# Mutations in a minibinder against ribosomal protein uL6

## The starting design

The starting design was a 94-residue helical minibinder directed at large ribosomal subunit protein uL6 from Anaeromyxobacter sp.

Target sequence: MSRIGKLPVKIPEKVKVSVDGNLVKVEGPKGKMSFPTNPRVKVAVDKGEVQVTRPDDSPESKGLHGLTRTLVKNALDGVVKGYERGLEINGVGFKAEVKGKEIHFALGFSHPVVFKLPEGVTAEVDAKQTKLTVKGVDKHVLGLTAAKIRALRPPEPYKGKGIKYAEEIIRRKEGKTGAA

Starting binder sequence: DLIDAYERYYQRLMEALESDLSEEELKMVYQYLYVEMQKYFQEKEERLRRAGGSEEEIRRIRMLGEELLELFRDLFADVMKELEEMKKEEEEEQ

Folding the sequences together gives this model.
């Protein structure tokens, strides 16, 4: 029963992990991030692995152990591969243009819409300015950013105009009035 | 607004995940927070509808709320998946 801490997380090539007290710092090809850990769970770096050790086998310690391992794994994935979400902009004259840390949208409103990207998130558009990809190292920040962008003008049910996720299937309603 | 409320619920879940709660206690906190957030989003949609909000505004609120609930669930699901994998490894060692 001395197997606590024998479930290491391998550190990918070109990734640096350091621990500063209860702050885990991860740096890789796609960027860097950090996150805090509960002090009862020990995190250490040894021989290209992250060792996460719980203090005992109580249900509470197993929960903290699992959370800490999840945070480490998500951070490693983020700095190595990055997280990304594809978005499609549908509608005549609808488009997006990336200008530094801002995305400038034409979405059929009486004014243009400007979305400011949070730190650690970047965006790209295709040549037609109708396919937008957002990228980031923090899984949650990226997901929330994508949700905020889609909410600027979510797809409407008749012509499907608006911003949708690339994989999203929009069921359209039949109706001659939807042509307006 | 819905984003501000989501961020408050997200912070409460993160605090619970970083606390000394058992897996069963974490599930109870998650379920409570999920249902409370869902009720909040539904009430905001209903209030907008009673105030005469346009169908576009109502759709925006509903679709955003659904996406935020999915994001909330995905965070918790990652942790539960790791815990399940850890349990399997412990059982195989017995």
């Amino acid at each position: 029963m001395s197997r606590i801490g024998k479930l290491p997380v391998k550190i990918p090539e070109k990734v640096k992990v350091s621990v500063d007290g209860n702050l885990v710092k991860v740096e890789g090809p796609k960027g860097k991030m950090s996150f805090p850990t509960n002090p009862r769970v020990k995190v250490a770096v040894d021989k290209g692995e992250v060792q996460v050790t719980r203090p005992d086998d109580s249900p509470e310690s197993k929960g903290l152990h699992g959370l800490t391992r999840t945070l480490v794994k998500n951070a490693l994935d983020g700095v190595v591969k990055g997280y990304e979400r594809g978005l499609e902009i549908n509608g005549v004259g609808f488009k997006a243009e990336v200008k530094g840390k801002e995305i400038h949208f034409a979405l059929g409103f009486s004014h243009p819409v400007v979305f400011k990207l949070p730190e650690g998130v970047t965006a790209e558009v295709d040549a037609k300015q109708t396919k937008l990809t957002v990228k980031g190292v923090d899984k949650h920040v990226l997901g929330l950013t994508a949700a905020k962008i889609r909410a600027l003008r979510p797809p409407e049910p008749y012509k499907g105009k608006g911003i949708k996720y690339a994989e999203e299937i929009i069921r359209r309603k039949e109706g001659k009035t939807g042509a307006a | 607004d819905l984003i501000d409320a989501y961020e408050r619920y997200y912070q409460r879940l993160m605090e619970a995940l970083e606390s000394d709660l058992s897996e069963e206690e974490l599930k109870m906190v998650y379920q409570y927070l999920y249902v409370e957030m869902q009720k909040y989003f539904q009430e905001k949609e209903e209030r907008l509808r009673r105030a005469g909000g346009s169908e576009e505004e109502i759709r925006r609120i509903r679709m955003l709320g659904e996406e935020l609930l999915e994001l909330f669930r995905d965070l918790f699901a990652d942790v539960m998946k790791e815990l399940e994998e850890m349990k399997k490894e412990e059982e195989e060692e017995q």

All structures and changes in binding described here were computed, and none was measured.

The binder's third helix made most of the contacts. Its L64 and L71 lay against the target helix bearing H140, L144 and A147, while its V79, L83 and M86 met the target helix bearing G66, L67 and T70. Charged residues along its length formed salt bridges, and the binder's first helix added contacts through I3, Y6, Y10, L17 and E18.

Each trial was compared with its parent, the best design up to that point. Mutations always refer to binder residues.

## Trial 1: R59→F + L71→I

R59→F + L71→I lowered predicted affinity. In the binder's third helix, R59 had rested against target E156 and P157, and phenylalanine kept only the proline contact. Binder L71 had fitted against target H140, G143 and L144, which isoleucine merely grazed. Branching nearer the backbone may have shortened its reach, although either mutation could have caused the decline.

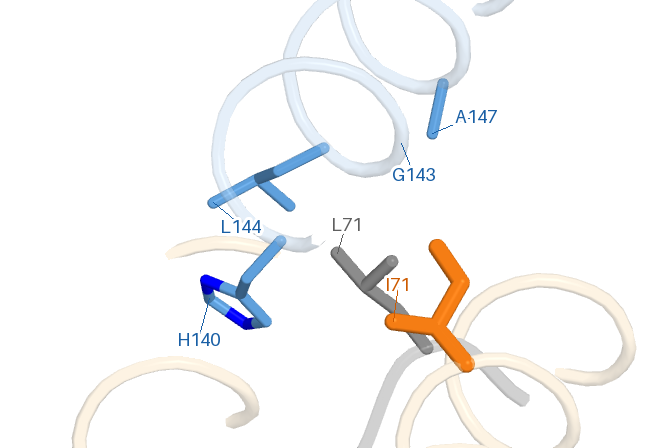
L71→I beside target H140, G143, L144 and A147, with the old side chain in gray, the new one in orange and target residues in blue. These views use one predicted model apiece and draw its polar contacts as dashes; the discussion ignores those that don't recur across predictions.

## Trial 2: E18→Q + L64→K

Predicted affinity was much lower with E18→Q + L64→K. In the binder's first helix, E18 had made a backbone hydrogen bond to target N38, whereas glutamine only brushed that area. Binder L64 had covered target A147 and A151, and lysine retained just A151. A charge beside these small nonpolar residues was plausibly costly, but it was not tested separately.

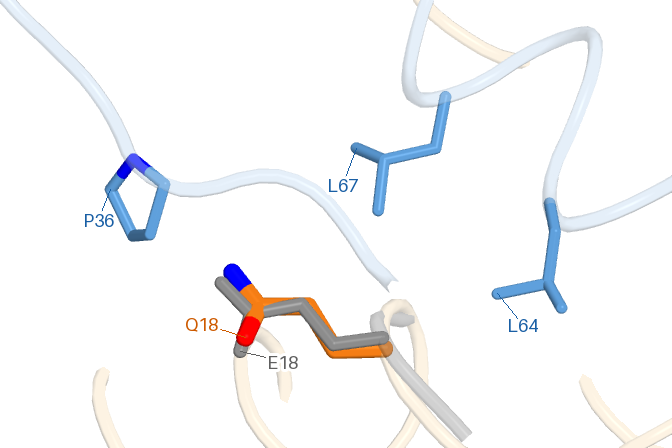
E18→Q with target P36, L64 and L67.

## Trial 3: S19→L + M63→E

With S19→L + M63→E, predicted affinity fell sharply. Binder S19, at the end of the first helix, had lightly touched target L64, and leucine found no consistent partner. Binder M63 had lain against the target loop prolines P154 and P155; glutamate left them and only skimmed target R150. Nonpolar proline rings probably suited methionine better than a carboxylate.

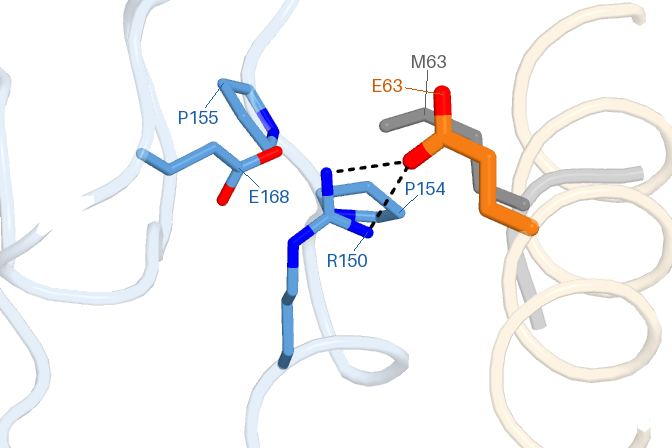
M63→E with target R150, P154, P155 and E168.

## Trial 4: R59→K

R59→K alone gave lower predicted affinity. Lysine kept the positive charge but had no lasting target contact, where arginine had reached target E156 and P157. Binder E67 also lost its contact with target A147. Charge was evidently insufficient, suggesting that arginine's length and flat guanidinium group mattered against this loop.

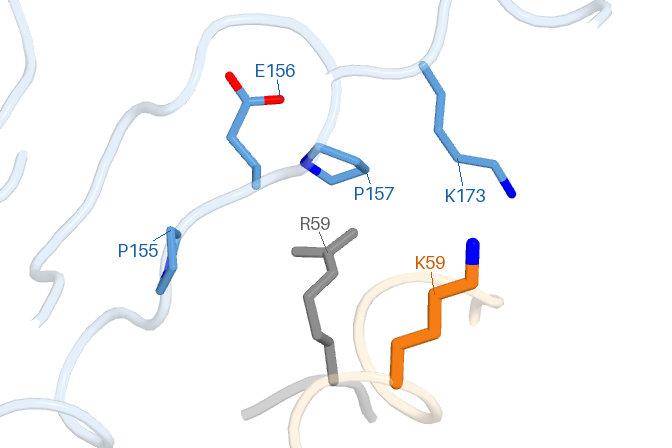
R59→K with target P155, E156, P157 and K173.

## Trial 5: E7→M + S19→L

E7→M + S19→L produced a large drop in predicted affinity. Binder E7, in the first helix, had been at the fringe of target L144 and K148, and methionine stayed peripheral. Leucine 19 exchanged a faint contact with target L64 for equally faint ones with target P59 and E60. Both mutations thus added nonpolar surface without seating it on the target, though the contacts did not explain so large a loss.

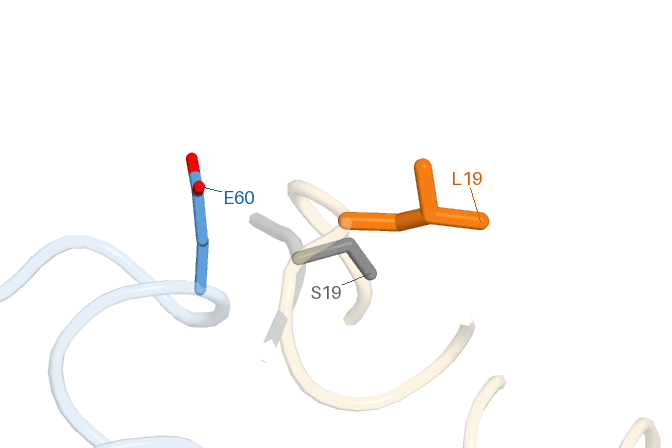
S19→L near target E60, with the old binder laid onto the new pose.

## Trial 6: L71→W + E93→G

For L71→W + E93→G, predicted affinity was far lower, and the variant could not be placed reliably on the target. In the parent, binder L71 had sat against target H140, G143 and L144, and binder E93, near the C-terminus, had formed a salt bridge with target R3. Tryptophan may have been too bulky for the close approach to G143, while glycine removed a charge and tends to weaken helices.

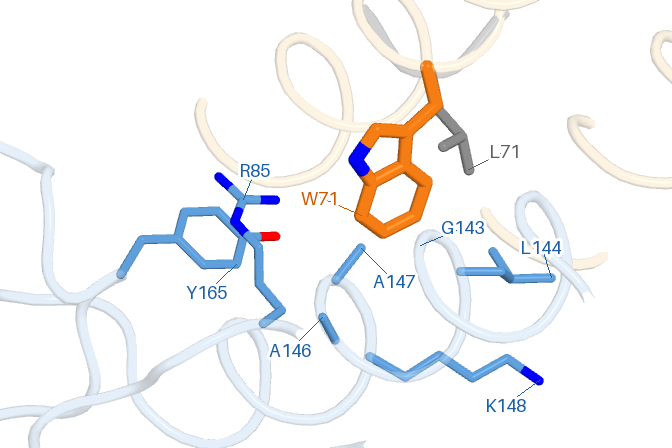
L71→W with target R85, G143, L144, A147 and Y165, the variant laid onto the parent's pose.

## Trial 7: Y6→R + S22→N

Y6→R + S22→N reduced predicted affinity greatly and left the binding pose uncertain. Binder Y6 had hydrogen-bonded to target H140 while lying against it and L144, whereas binder S22, in a loop, had only grazed target P59 and E60. Losing the aromatic ring seemed the likelier cause, but the new contacts could not be assessed.

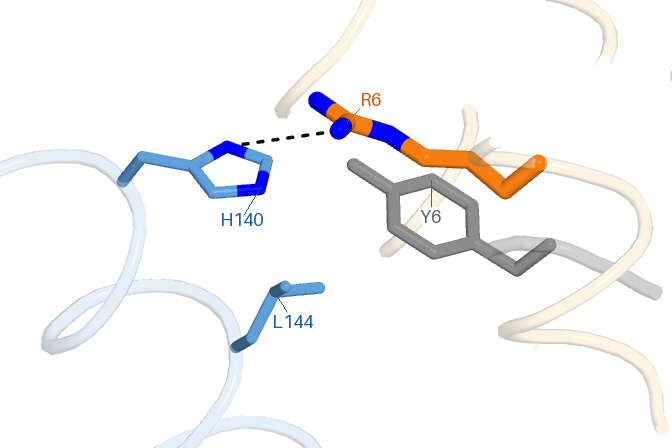
Y6→R with target H140 and L144.

## Trial 8: I3→W + R59→M

Predicted affinity dropped steeply with I3→W + R59→M. Near the binder's N-terminus, I3 had contacted target K148, and tryptophan spread further, over target L144, A147 and A151. However, binder L64 lost its contact with A151, and methionine 59 kept target P157 but not E156. The large ring may have displaced useful packing, although every replacement of R59 had accompanied a decline.

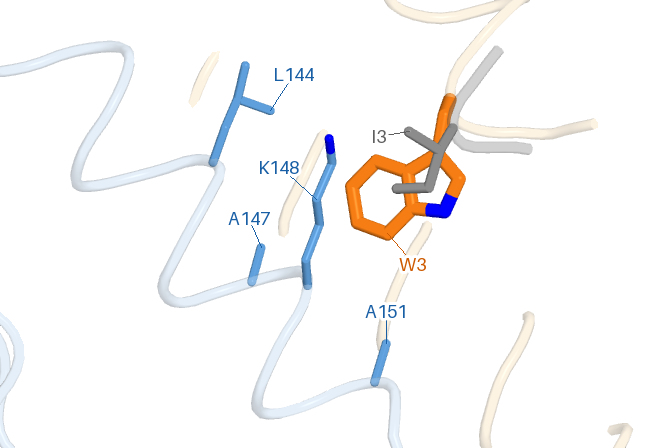
I3→W with target L144, A147, K148 and A151.

## Trial 9: D20→E + L68→I

The pair D20→E + L68→I had much lower predicted affinity than the parent. Binder D20, in the loop after the first helix, had formed a salt bridge with target R40. The longer glutamate instead lay against target E60, where repulsion between the two acids may have hurt. In the binder's third helix, isoleucine 68 lost the marginal contact that leucine had made with target L144.

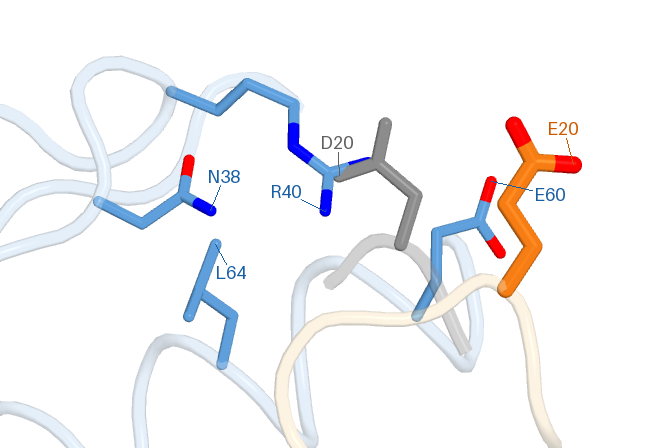
D20→E with target N38, R40, E60 and L64.

## Trial 10: Y10→L + S22→N

Y10→L + S22→N left predicted affinity lower. Binder Y10 had leaned on target H140, which the shorter leucine scarcely reached. Asparagine 22 made firmer contact with target P59 than serine had, but binder E67 lost contact with target A147. Reduced coverage of H140 was one possible cause, and the two mutations could not be disentangled.

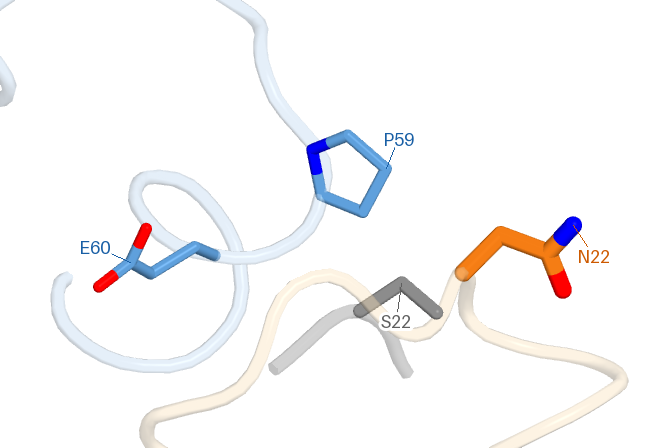
S22→N with target P59 and E60.

## Trial 11: Y10→K

After Y10→K, predicted affinity was essentially unchanged, and the parent was retained. Lysine lay against target H140 as tyrosine had, presumably through its long aliphatic stem. Elsewhere, binder M14 gained contact with target L67 and binder L71 lost contact with H140. Position 10 therefore appeared not to require an aromatic ring.

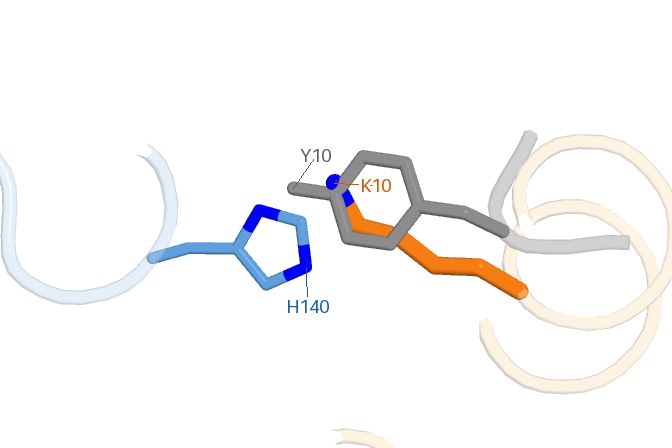
Y10→K with target H140.

## Trial 12: E18→M

E18→M raised predicted affinity and became the new parent. Methionine preserved the backbone hydrogen bond to target N38 and added side-chain packing against target T37, N38 and L67. A flexible nonpolar side chain probably suited the surface around L67 better than glutamate or the glutamine of trial 2, neither of which had settled there.

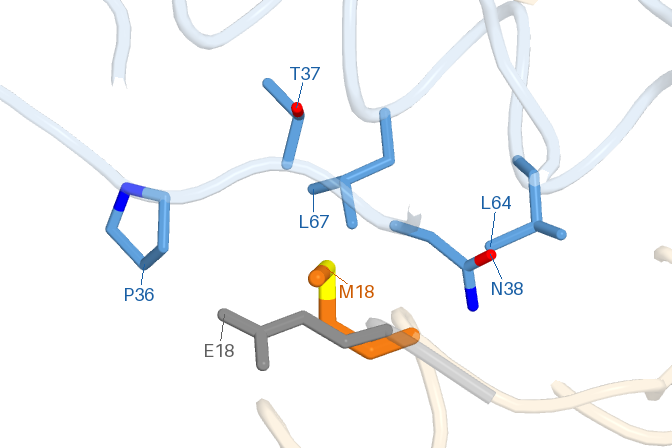
E18→M with target P36, T37, N38, L64 and L67.

## Trial 13: E67→L

Predicted affinity was far lower for E67→L. In the binder's third helix, E67 had contacted target A147 and Y165 and hydrogen-bonded to the tyrosine. Leucine still touched Y165 and also met target R150, but lost both the hydrogen bond and the A147 contact. Beside a hydroxyl and a positive charge, a carboxylate seemed to offer what nonpolar packing could not replace.

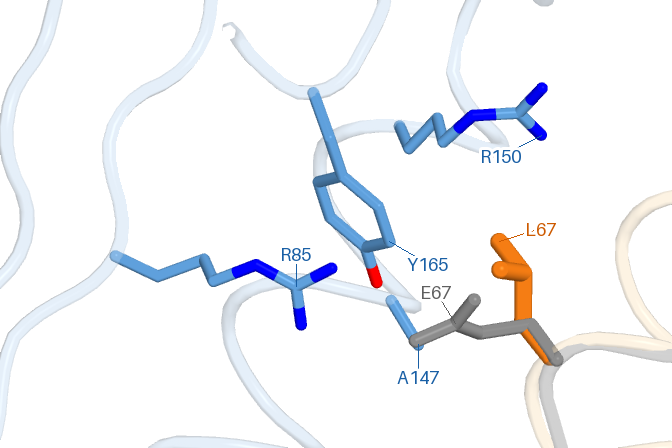
E67→L with target R85, A147, R150 and Y165.

## Trial 14: D20→G + E90→D

D20→G + E90→D gave higher predicted affinity, and both mutations were carried forward. Glycine 20 gave up the salt bridge to target R40, but also removed an acid from beside target E60, and binder S19 gained a backbone hydrogen bond to R40. Near the binder's C-terminus, aspartate 90 lost the salt bridge to target R54 and only brushed target S2. A more adaptable, less acidic loop may have outweighed the lost salt bridges, but neither mutation was tested alone.

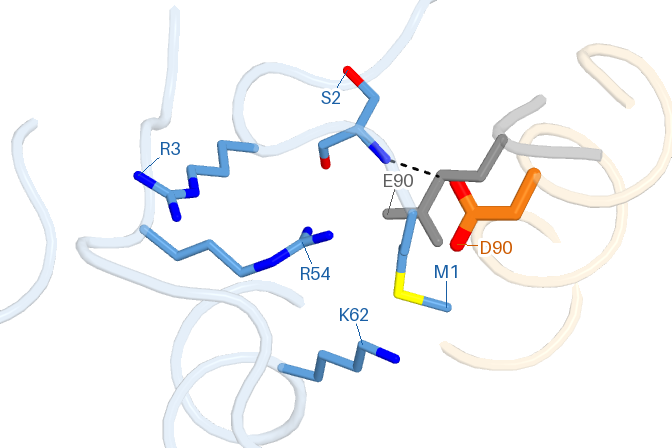
E90→D with target M1, S2, R3, R54 and K62.

## Trial 15: G20→K + M63→E

G20→K + M63→E sent predicted affinity much lower. Where glycine had made only slight contact, lysine pressed against target E60 and the like-charged R40, and the hydrogen bond from binder S19 disappeared. Glutamate 63 formed a salt bridge with target R150 but, as in trial 3, abandoned target P154 and P155. Repulsion at the loop and lost proline packing could each have contributed.

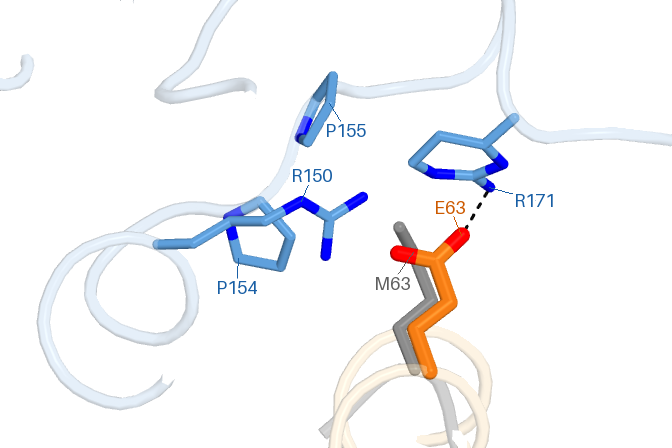
M63→E with target R150, P154, P155 and R171.

## Trial 16: I3→V + E67→D

Predicted affinity was higher with I3→V + E67→D, and both were kept. Valine 3 maintained the contact with target K148. Aspartate 67 retained the contacts glutamate made in this parent, including the hydrogen bond to target Y165 and a salt bridge with target R150. Binder L64 regained target A147, and binder M86 and E89 regained target R69 and L7, respectively. Shorter side chains may have allowed closer seating, though the contacts did not show which mutation helped.

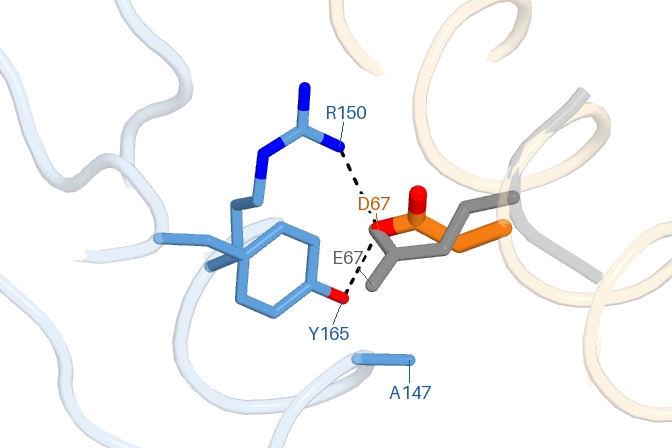
E67→D with target A147, R150 and Y165.

## The final design

The best design carried I3→V + E18→M + D20→G + E67→D + E90→D. Its predicted affinity was much higher than that of the starting design, and its interface was modelled with confidence.

Final binder sequence: DLVDAYERYYQRLMEALMSGLSEEELKMVYQYLYVEMQKYFQEKEERLRRAGGSEEEIRRIRMLGEDLLELFRDLFADVMKELEEMKKEDEEEQ

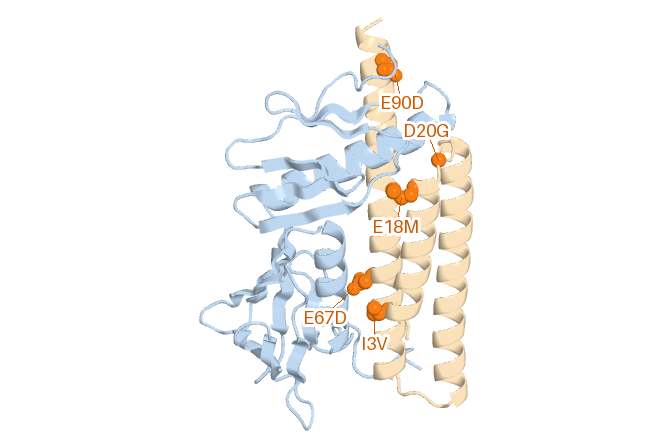
The final complex, with the target in pale blue, the binder in pale orange and side chains that differ from the start as orange spheres.

## What the predictions favored

The clearest preferences came from single mutations. The predictions favored methionine at binder position 18 beside target L67, arginine over lysine at 59 against target E156 and P157, and an acid at 67 near target Y165 and R150. Position 10 accepted either tyrosine or lysine against target H140.

Paired mutations pointed less directly to keeping binder Y6 and L71 against target H140 and L144, binder M63 on the target prolines, and binder L64 over the target alanines. They also favored a modest side chain at binder position 3 and glycine at 20, between the oppositely charged target R40 and E60. Binder D78, V79, E82 and M86 continued the interface along the third helix but were never varied.

Variants with tryptophan at binder position 3 or 71, charge at 63 or 64, leucine at 19 or 67, or a long charged residue at 20 all had much lower predicted affinity. Overall, the predictions favored well-fitted nonpolar side chains and an acid beside target Y165 over added bulk or salt bridges gained at the expense of packing.